Interviewer: The target is the bacterial UPF0311 protein MycrhN_5400, or possibly one domain of it: MTAVAPVDQLPLIDTLPVEYLFDMHVDLAPAQPITTPVGARMTFITTGGVIDGPRLQGEVLPGGGDWLLVGGDGAGRVDVRATLKTHDGVLIHYEARGIIKVPADGLQRLAAGEVLPFDQTYVRTTPTFETADERYAWLSELVAVGYNVLSPNHIDYRIYRVL

The starting design is a 79-residue minibinder: MREKMTKEEKKERMLEILDEMADDAERAEREGRKPISKQAELWVLAILYSNMDDPDGRLKPEDFREILAEHEERRARRR

Modelled complex:
Amino acid sequence: MTAVAPVDQLPLIDTLPVEYLFDMHVDLAPAQPITTPVGARMTFITTGGVIDGPRLQGEVLPGGGDWLLVGGDGAGRVDVRATLKTHDGVLIHYEARGIIKVPADGLQRLAAGEVLPFDQTYVRTTPTFETADERYAWLSELVAVGYNVLSPNHIDYRIYRVL
Amino acid sequence: MREKMTKEEKKERMLEILDEMADDAERAEREGRKPISKQAELWVLAILYSNMDDPDGRLKPEDFREILAEHEERRARRR
């Protein structure tokens, strides 16, 4: 008798089903770059933003940020914290980890004022939410994923729950 | 000897890195290996060269557009 269940007891599905939750628009101050032995640390401070979806509307408060690390492999590793404030006054703690990959000239294109097309990048995140308010506590009971479009002075997120 | 880089020196440094990456990408393809990334350097320099604390020497969006155009021209001439 083995302690390990066979993998065929776990359903194999073609795609992981997800449900749209909300969009998030985040405004950023200029990055604070640090060259380090293990890559470039890029701190982006949040100056504000908007969240909007069927069950969640409000703003992104200033003071959060992304402590992004761009490693020797050229990928950026996202480390975000923020406070969201709903239109009806509830505060939600937001965190996200993720991966950013852009074309070789992507940073120069952003610096030139271009939006990088979604299909030319790989930007994927795993956000989490914390709040005890009954109107929004369901956010703390789900697994979320998201993707982004990169713009010169802001980032747009689309967030889904895993079903 | 100047302590600060001029706009043209900043542009040339970024063009050098872009060209190094493009050259390595072509070699890596021929050799069947992964290209060497200089993305971290480009991220830092784009931000430092845009720094408002150097108003006469900072790069603006039009300067980055010029860098991109010049890079394309240089790559085209090398073919």
């Amino acid at each position: 008798m083995t302690a390990v269940a066979p993998v065929d007891q776990l359903p194999l599905i073609d795609t992981l089903p997800v449900e749209y939750l909300f969009d998030m628009h985040v405004d950023l101050a200029p990055a604070q770059p640090i060259t380090t032995p293990v890559g470039a640390r890029m701190t982006f401070i949040t100056t504000g933003g908007v969240i909007d979806g069927p069950r969640l509307q409000g703003e992104v408060l200033p003071g959060g940020g992304d402590w992004l690390l761009v490693g020797g492999d050229g990928a950026g590793r996202v480390d975000v914290r923020a406070t969201l404030k709903t239109h009806d006054g509830v505060l939600i703690h937001y965190e996200a980890r993720g991966i950013i990959k852009v074309p070789a000239d992507g940073l120069q294109r952003l610096a030139a004022g271009e939006v990088l097309p979604f299909d030319q990048t790989y930007v994927r995140t795993t956000p989490t939410f914390e709040t005890a308010d009954e109107r929004y506590a369901w956010l703390s009971e789900l697994v979320a994923v998201g993707y982004n479009v990169l713009s010169p002075n802001h980032i747009d997120y689309r967030i889904y729950r895993v079903l | 000897m100047r302590e600060k880089m001029t706009k043209e020196e900043k542009k040339e440094r970024m063009l050098e890195i872009l060209d190094e990456m493009a050259d390595d990408a072509e070699r890596a393809e021929r050799e069947g290996r992964k290209p060497i990334s200089k993305q971290a350097e480009l991220w830092v320099l784009a931000i430092l060269y845009s720094n408002m604390d150097d108003p006469d020497g900072r790069l603006k969006p039009e300067d980055f557009r010029e860098i991109l155009a010049e890079h394309e021209e240089r790559r085209a001439r090398r073919r």

Where do they meet?

Designer: The site has two parts. The binder's second helix lies on target strands, around Pro33, Met42, Leu68 and Val70. Its first and third helices meet a loop and helix running from target Ala104 to Ala112. All structures and effects on binding here are computed, not measured.

Interviewer: What does binder Pro61 to Gly do?

Designer: Computed binding goes down. Pro61, in the third helix, rests against target Ala112, and the mutant has no reliable pose. Glycine removes the ring and adds backbone flexibility, either of which might matter.

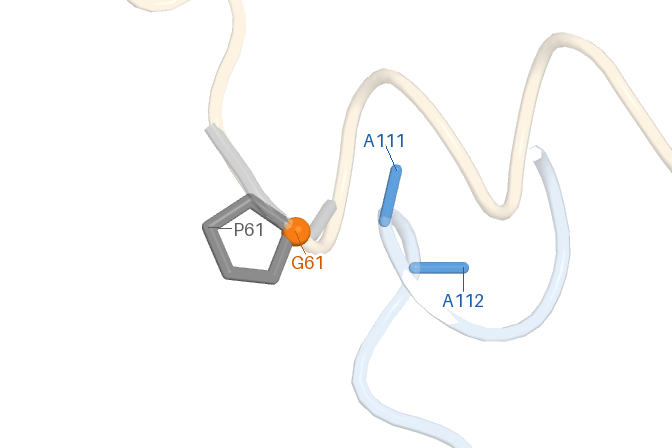
Binder Pro61 to Gly, with the old side chain in gray, the new residue in orange, and target Ala111 and Ala112 in blue. Throughout, dashed lines are the polar contacts of just the one model drawn; the description keeps to bonds found in a majority of the models.

Interviewer: And binder Phe64 to Leu?

Designer: It is predicted to impair binding. Phe64, in the same helix, covers target Ala111 and Ala112. Leucine may cover these small side chains less fully, though the mutant cannot be placed with confidence.

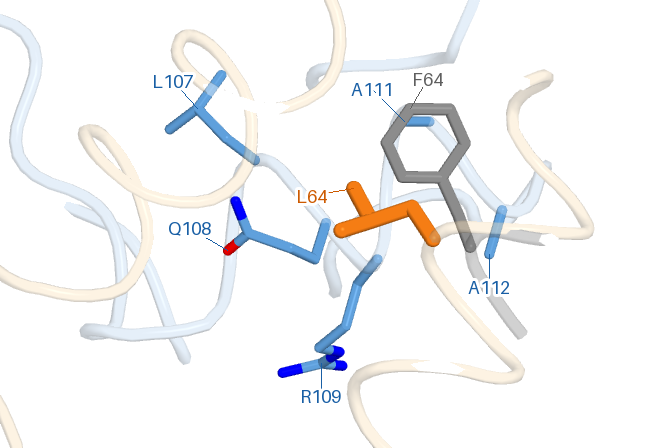
Binder Phe64 to Leu, laid onto the earlier pose, with target Leu107, Gln108, Arg109, Ala111 and Ala112.

Interviewer: What about Trp43 to Leu together with Leu68 to Ala in the binder?

Designer: Predicted binding is weaker. Trp43, in the second helix, touches target Met42, Leu68, Val70 and Leu107, while the binder's own Leu68 meets target Asp105, Gln108 and Arg109. Both replacements remove hydrophobic bulk, but the pose is uncertain and neither can be blamed alone.

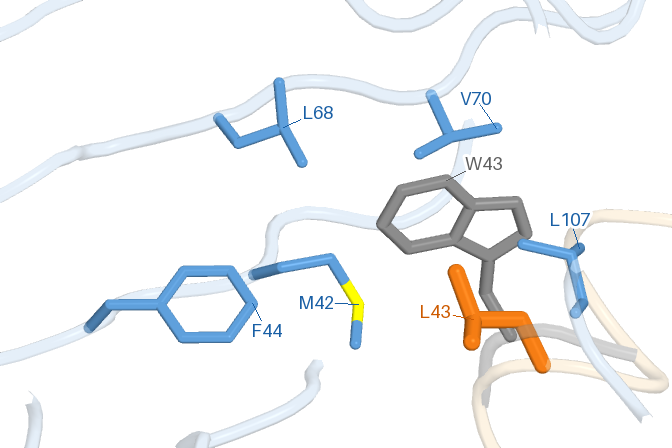
Binder Trp43 to Leu, with target Met42, Phe44, Leu68, Val70 and Leu107.

Interviewer: How does binder Pro61 to Val fare?

Designer: It is expected to reduce affinity, and no dependable pose emerges. Valine offers target Ala112 a nonpolar side chain, yet falls short as glycine does, suggesting that proline's shape or backbone restraint matters.

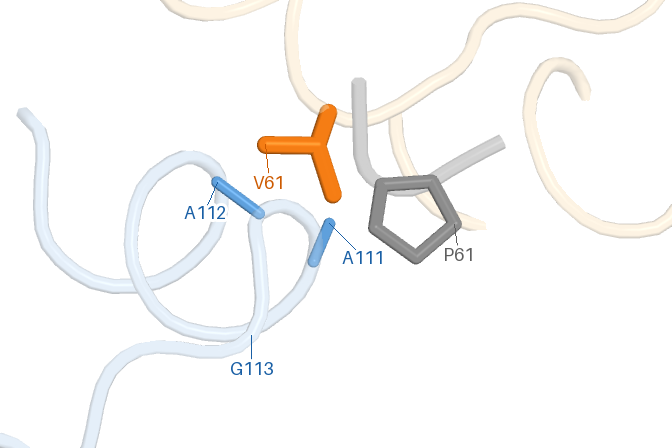
Binder Pro61 to Val, with target Ala111, Ala112 and Gly113.

Interviewer: And binder Arg65 to Lys?

Designer: That is predicted to be neutral. Lysine keeps the third helix's packing against target Ala112 but loses arginine's hydrogen bond to that residue's backbone, so the bond seems dispensable. The working design retains arginine.

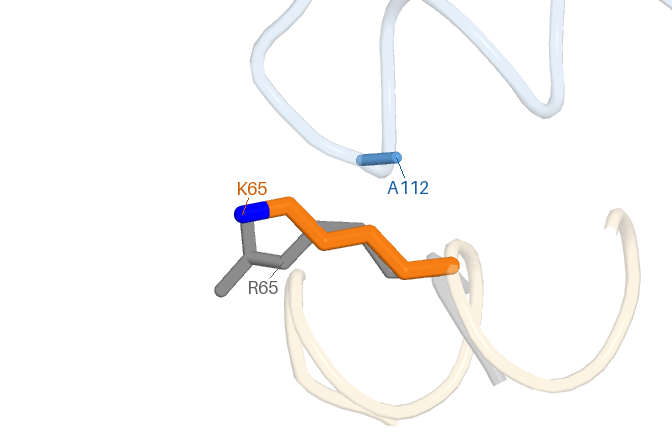
Binder Arg65 to Lys, with target Ala112.

Interviewer: What happens with binder Ala40 to Ile?

Designer: The replacement is predicted to be deleterious. This second-helix alanine sits against target Val70, where a larger, branched side chain may not fit. There is no trustworthy mutant pose to confirm that.

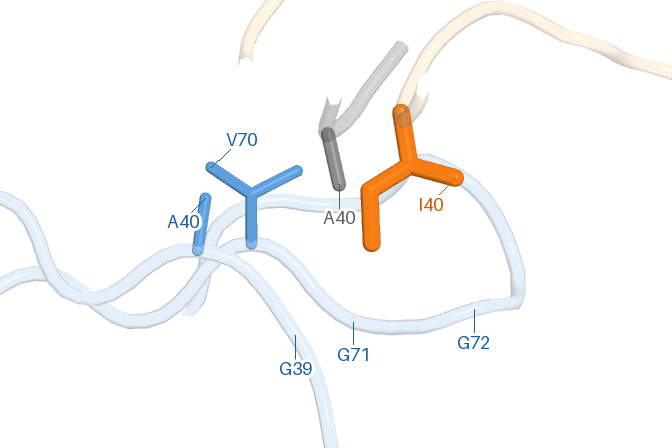
Binder Ala40 to Ile, with target Gly39, Ala40, Val70, Gly71 and Gly72.

Interviewer: What about binder Asp19 to Glu?

Designer: Computed binding goes up, and this mutant becomes the working design. Neither residue holds a steady contact with the target, but neighbouring Leu18 in the first helix gains packing against target Asp105. Glutamate favors helices more than aspartate does, so it may steady this segment.

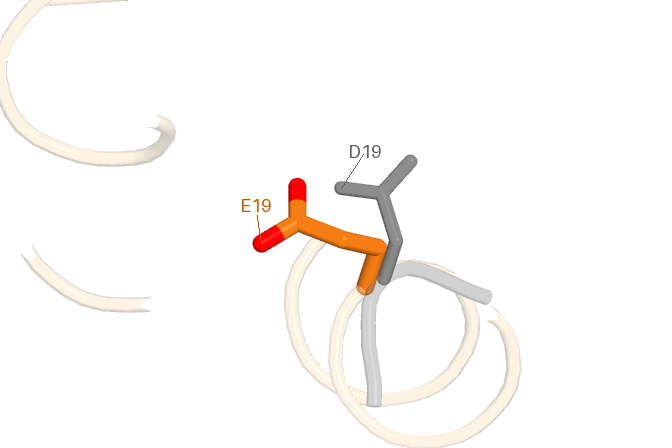
Binder Asp19 to Glu, with no target residue near enough to draw.

Interviewer: And binder Met52 to Ser?

Designer: It is predicted to improve binding and is carried forward. This loop position has no lasting target contact before or after. Elsewhere, binder Leu18 loses its packing with target Gln108, and binder Ile47 with target Met42. The contacts do not explain the gain.

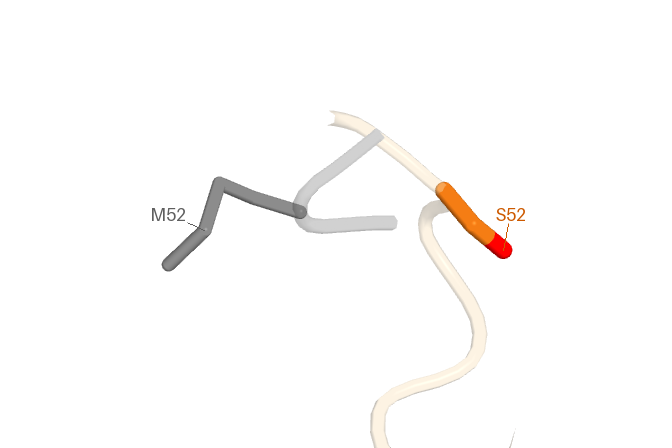
Binder Met52 to Ser, with the old binder laid onto the new pose and no target residue within drawing range.

Interviewer: What does binder Leu48 to Glu do?

Designer: Predicted binding is stronger, so the working design takes it. Leucine, in the second helix, lies against target Pro33, whereas glutamate only grazes it. A polar residue may suit a partly exposed position, but the reduced contact itself offers no explanation.

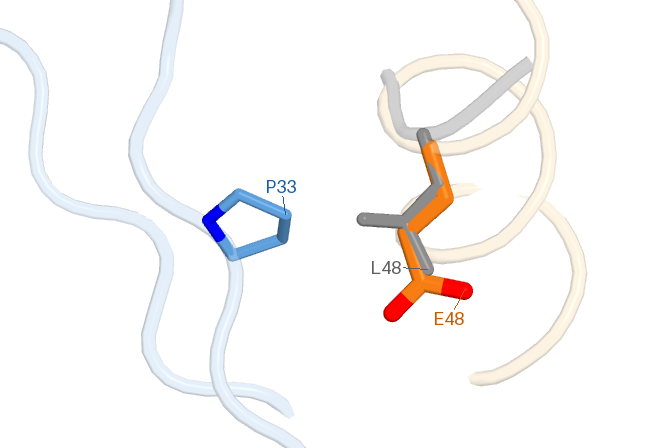
Binder Leu48 to Glu, with target Pro33.

Interviewer: How about Met21 to Glu with Ala46 to Leu in the binder?

Designer: The pair is expected to enhance affinity, and both are kept. Binder Ala46 scarcely reaches target Gln108, while leucine extends from the second helix to Leu107, Gln108 and Ala111. In the first helix, Glu21 largely gives up methionine's contact with target Ala104.

Nearby, target Gln108 trades a backbone hydrogen bond from binder Leu42 for one from Met14, and regains binder Leu18. Binder Gln39 shifts its hydrogen bonding from the backbone of target Val102 and Pro103 to that of Ala104. Leucine filling a gap is a plausible reason, but neither replacement is tested alone.

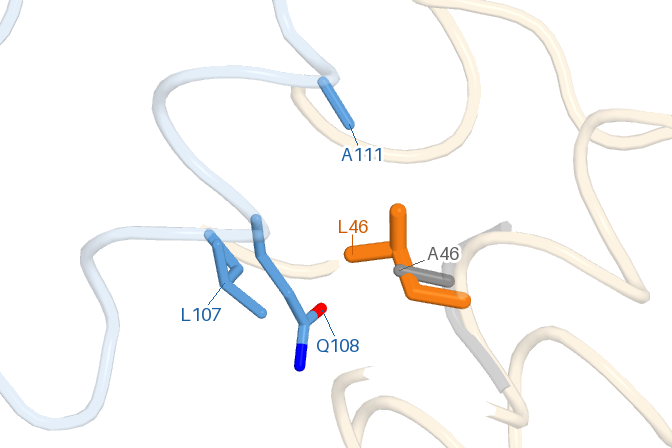
Binder Ala46 to Leu, with target Leu107, Gln108 and Ala111.

Interviewer: And binder Glu21 to Trp?

Designer: Computed binding goes down sharply. Tryptophan restores packing against target Ala104, and some contacts form elsewhere, but binder Met14 loses its bond to target Gln108 and binder Leu18 leaves target Asp105. Binder Gln39 also bonds to target Val102 instead of Ala104. The bulky ring may push the first helix out of position.

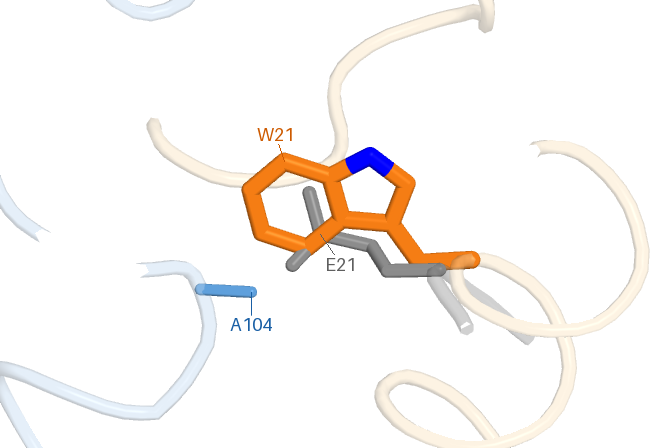
Binder Glu21 to Trp, with target Ala104.

Interviewer: What does binder Leu68 to Ala do by itself?

Designer: Predicted binding is far weaker than the working design's. Leucine reaches from the third helix to target Gln108 and Arg109, and alanine holds neither. Binder Met14, Leu18 and Leu42 also lose interactions. Leucine probably supports this region by lying along the carbon stems of those polar side chains.

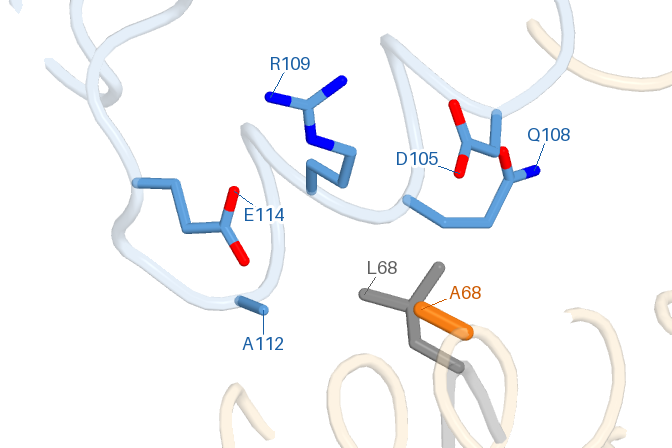
Binder Leu68 to Ala, with target Asp105, Gln108, Arg109, Ala112 and Glu114.

Interviewer: And binder Leu68 to Ile?

Designer: It is predicted to impair binding. Isoleucine still meets target Gln108 and Arg109, but binder Met14 loses its hydrogen bond, and binder Leu42 its packing with target Leu107 and Gln108. Although binder Ser37 gains contact with target Asp73, binder Glu72 nears the like-charged target Asp105. Leucine's shape appears to matter as well as its size.

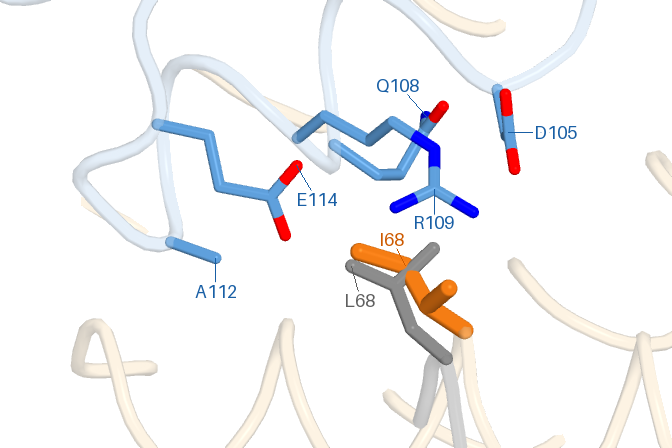
Binder Leu68 to Ile, with target Asp105, Gln108, Arg109, Ala112 and Glu114.

Interviewer: What about Lys34 to Met with Asn51 to Thr, in the binder's loops?

Designer: Together they are expected to reduce affinity. Lys34 brushes target Asp73, and Asn51 brushes target Pro30 and Ala31. Neither new residue keeps a steady contact, and binder Leu42 parts from target Leu107. A lost charge attraction could contribute, but the two effects cannot be separated.

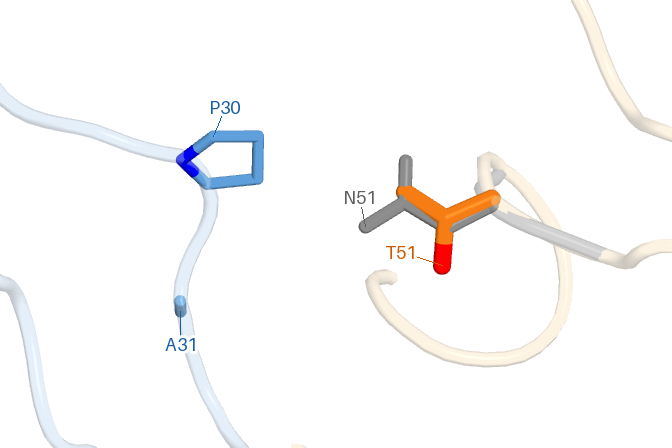
Binder Asn51 to Thr, with target Pro30 and Ala31.

Interviewer: How does binder Phe64 to Val fare?

Designer: It is predicted to be strongly deleterious. Valine touches target Gln108, Ala111 and Ala112 just as phenylalanine does, but binder Met14 loses its hold on Gln108, and binder Leu42 on target Leu107. Taken with the leucine mutant, this suggests that a smaller aliphatic group cannot stand in for the broad ring.

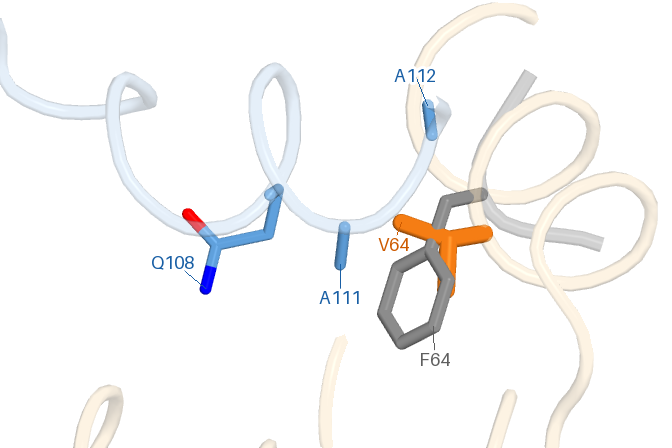
Binder Phe64 to Val, with target Gln108, Ala111 and Ala112.

Interviewer: And Ile47 to Tyr with Arg65 to Phe in the binder?

Designer: Computed binding goes down. Tyrosine keeps isoleucine's contacts with target Ala31 and Pro33 and adds Met42 and Phe44, while binder Asn51 gains a hydrogen bond to the Ala31 backbone. Phe65, however, loses arginine's bond to target Ala112 and most of its packing there. Either replacement could be responsible.

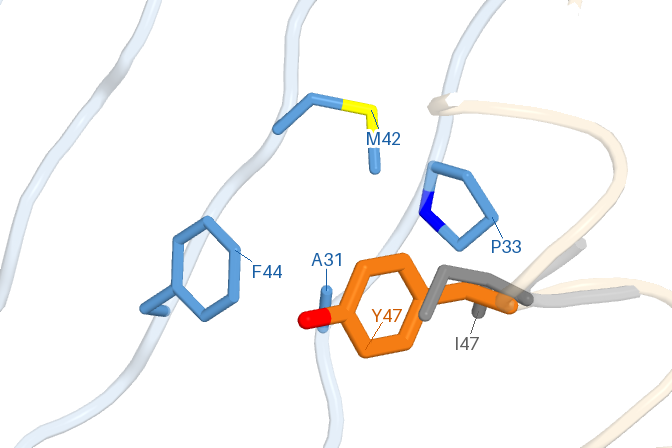
Binder Ile47 to Tyr, with target Ala31, Pro33, Met42 and Phe44.

Interviewer: Which design comes out best overall?

Designer: The one carrying Asp19 to Glu, Met21 to Glu, Ala46 to Leu, Leu48 to Glu and Met52 to Ser. Its predicted binding is far stronger than the starting design's, and its interface is modelled with confidence. Its sequence is: MREKMTKEEKKERMLEILEEEADDAERAEREGRKPISKQAELWVLLIEYSNSDDPDGRLKPEDFREILAEHEERRARRR

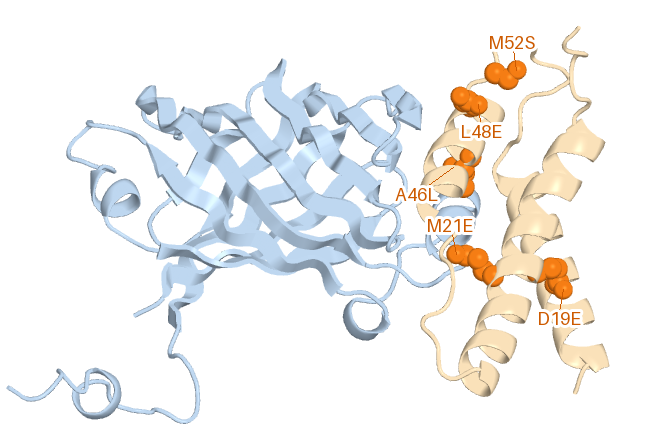
The final complex, with the target pale blue, the binder pale orange, and side chains that differ from the start as orange spheres.

Interviewer: So what does this target want from a binder?

Designer: The predictions favor closely fitted nonpolar side chains against the target helix from Leu107 to Ala112. The clearest cases in the binder are an aromatic ring at 64, leucine at 68 and proline at 61. Met14, Leu18, Leu42 and Leu46 complete that surface, though the evidence for Leu46 comes paired with Glu21. Position 65 accepts arginine or lysine.

Against the target strands, they favor a small residue at binder position 40. Trp43, Val44 and Ile47 supply hydrophobic contact there, although none is tested alone. At or beyond the interface edge, they favor glutamate at 19 and 48 and serine at 52.

They argue against shrinking 64 or 68, isoleucine at 40 or 68, and tryptophan at 21. Added contact is a poor guide by itself, since some mutants gain contacts and still have weaker predicted binding.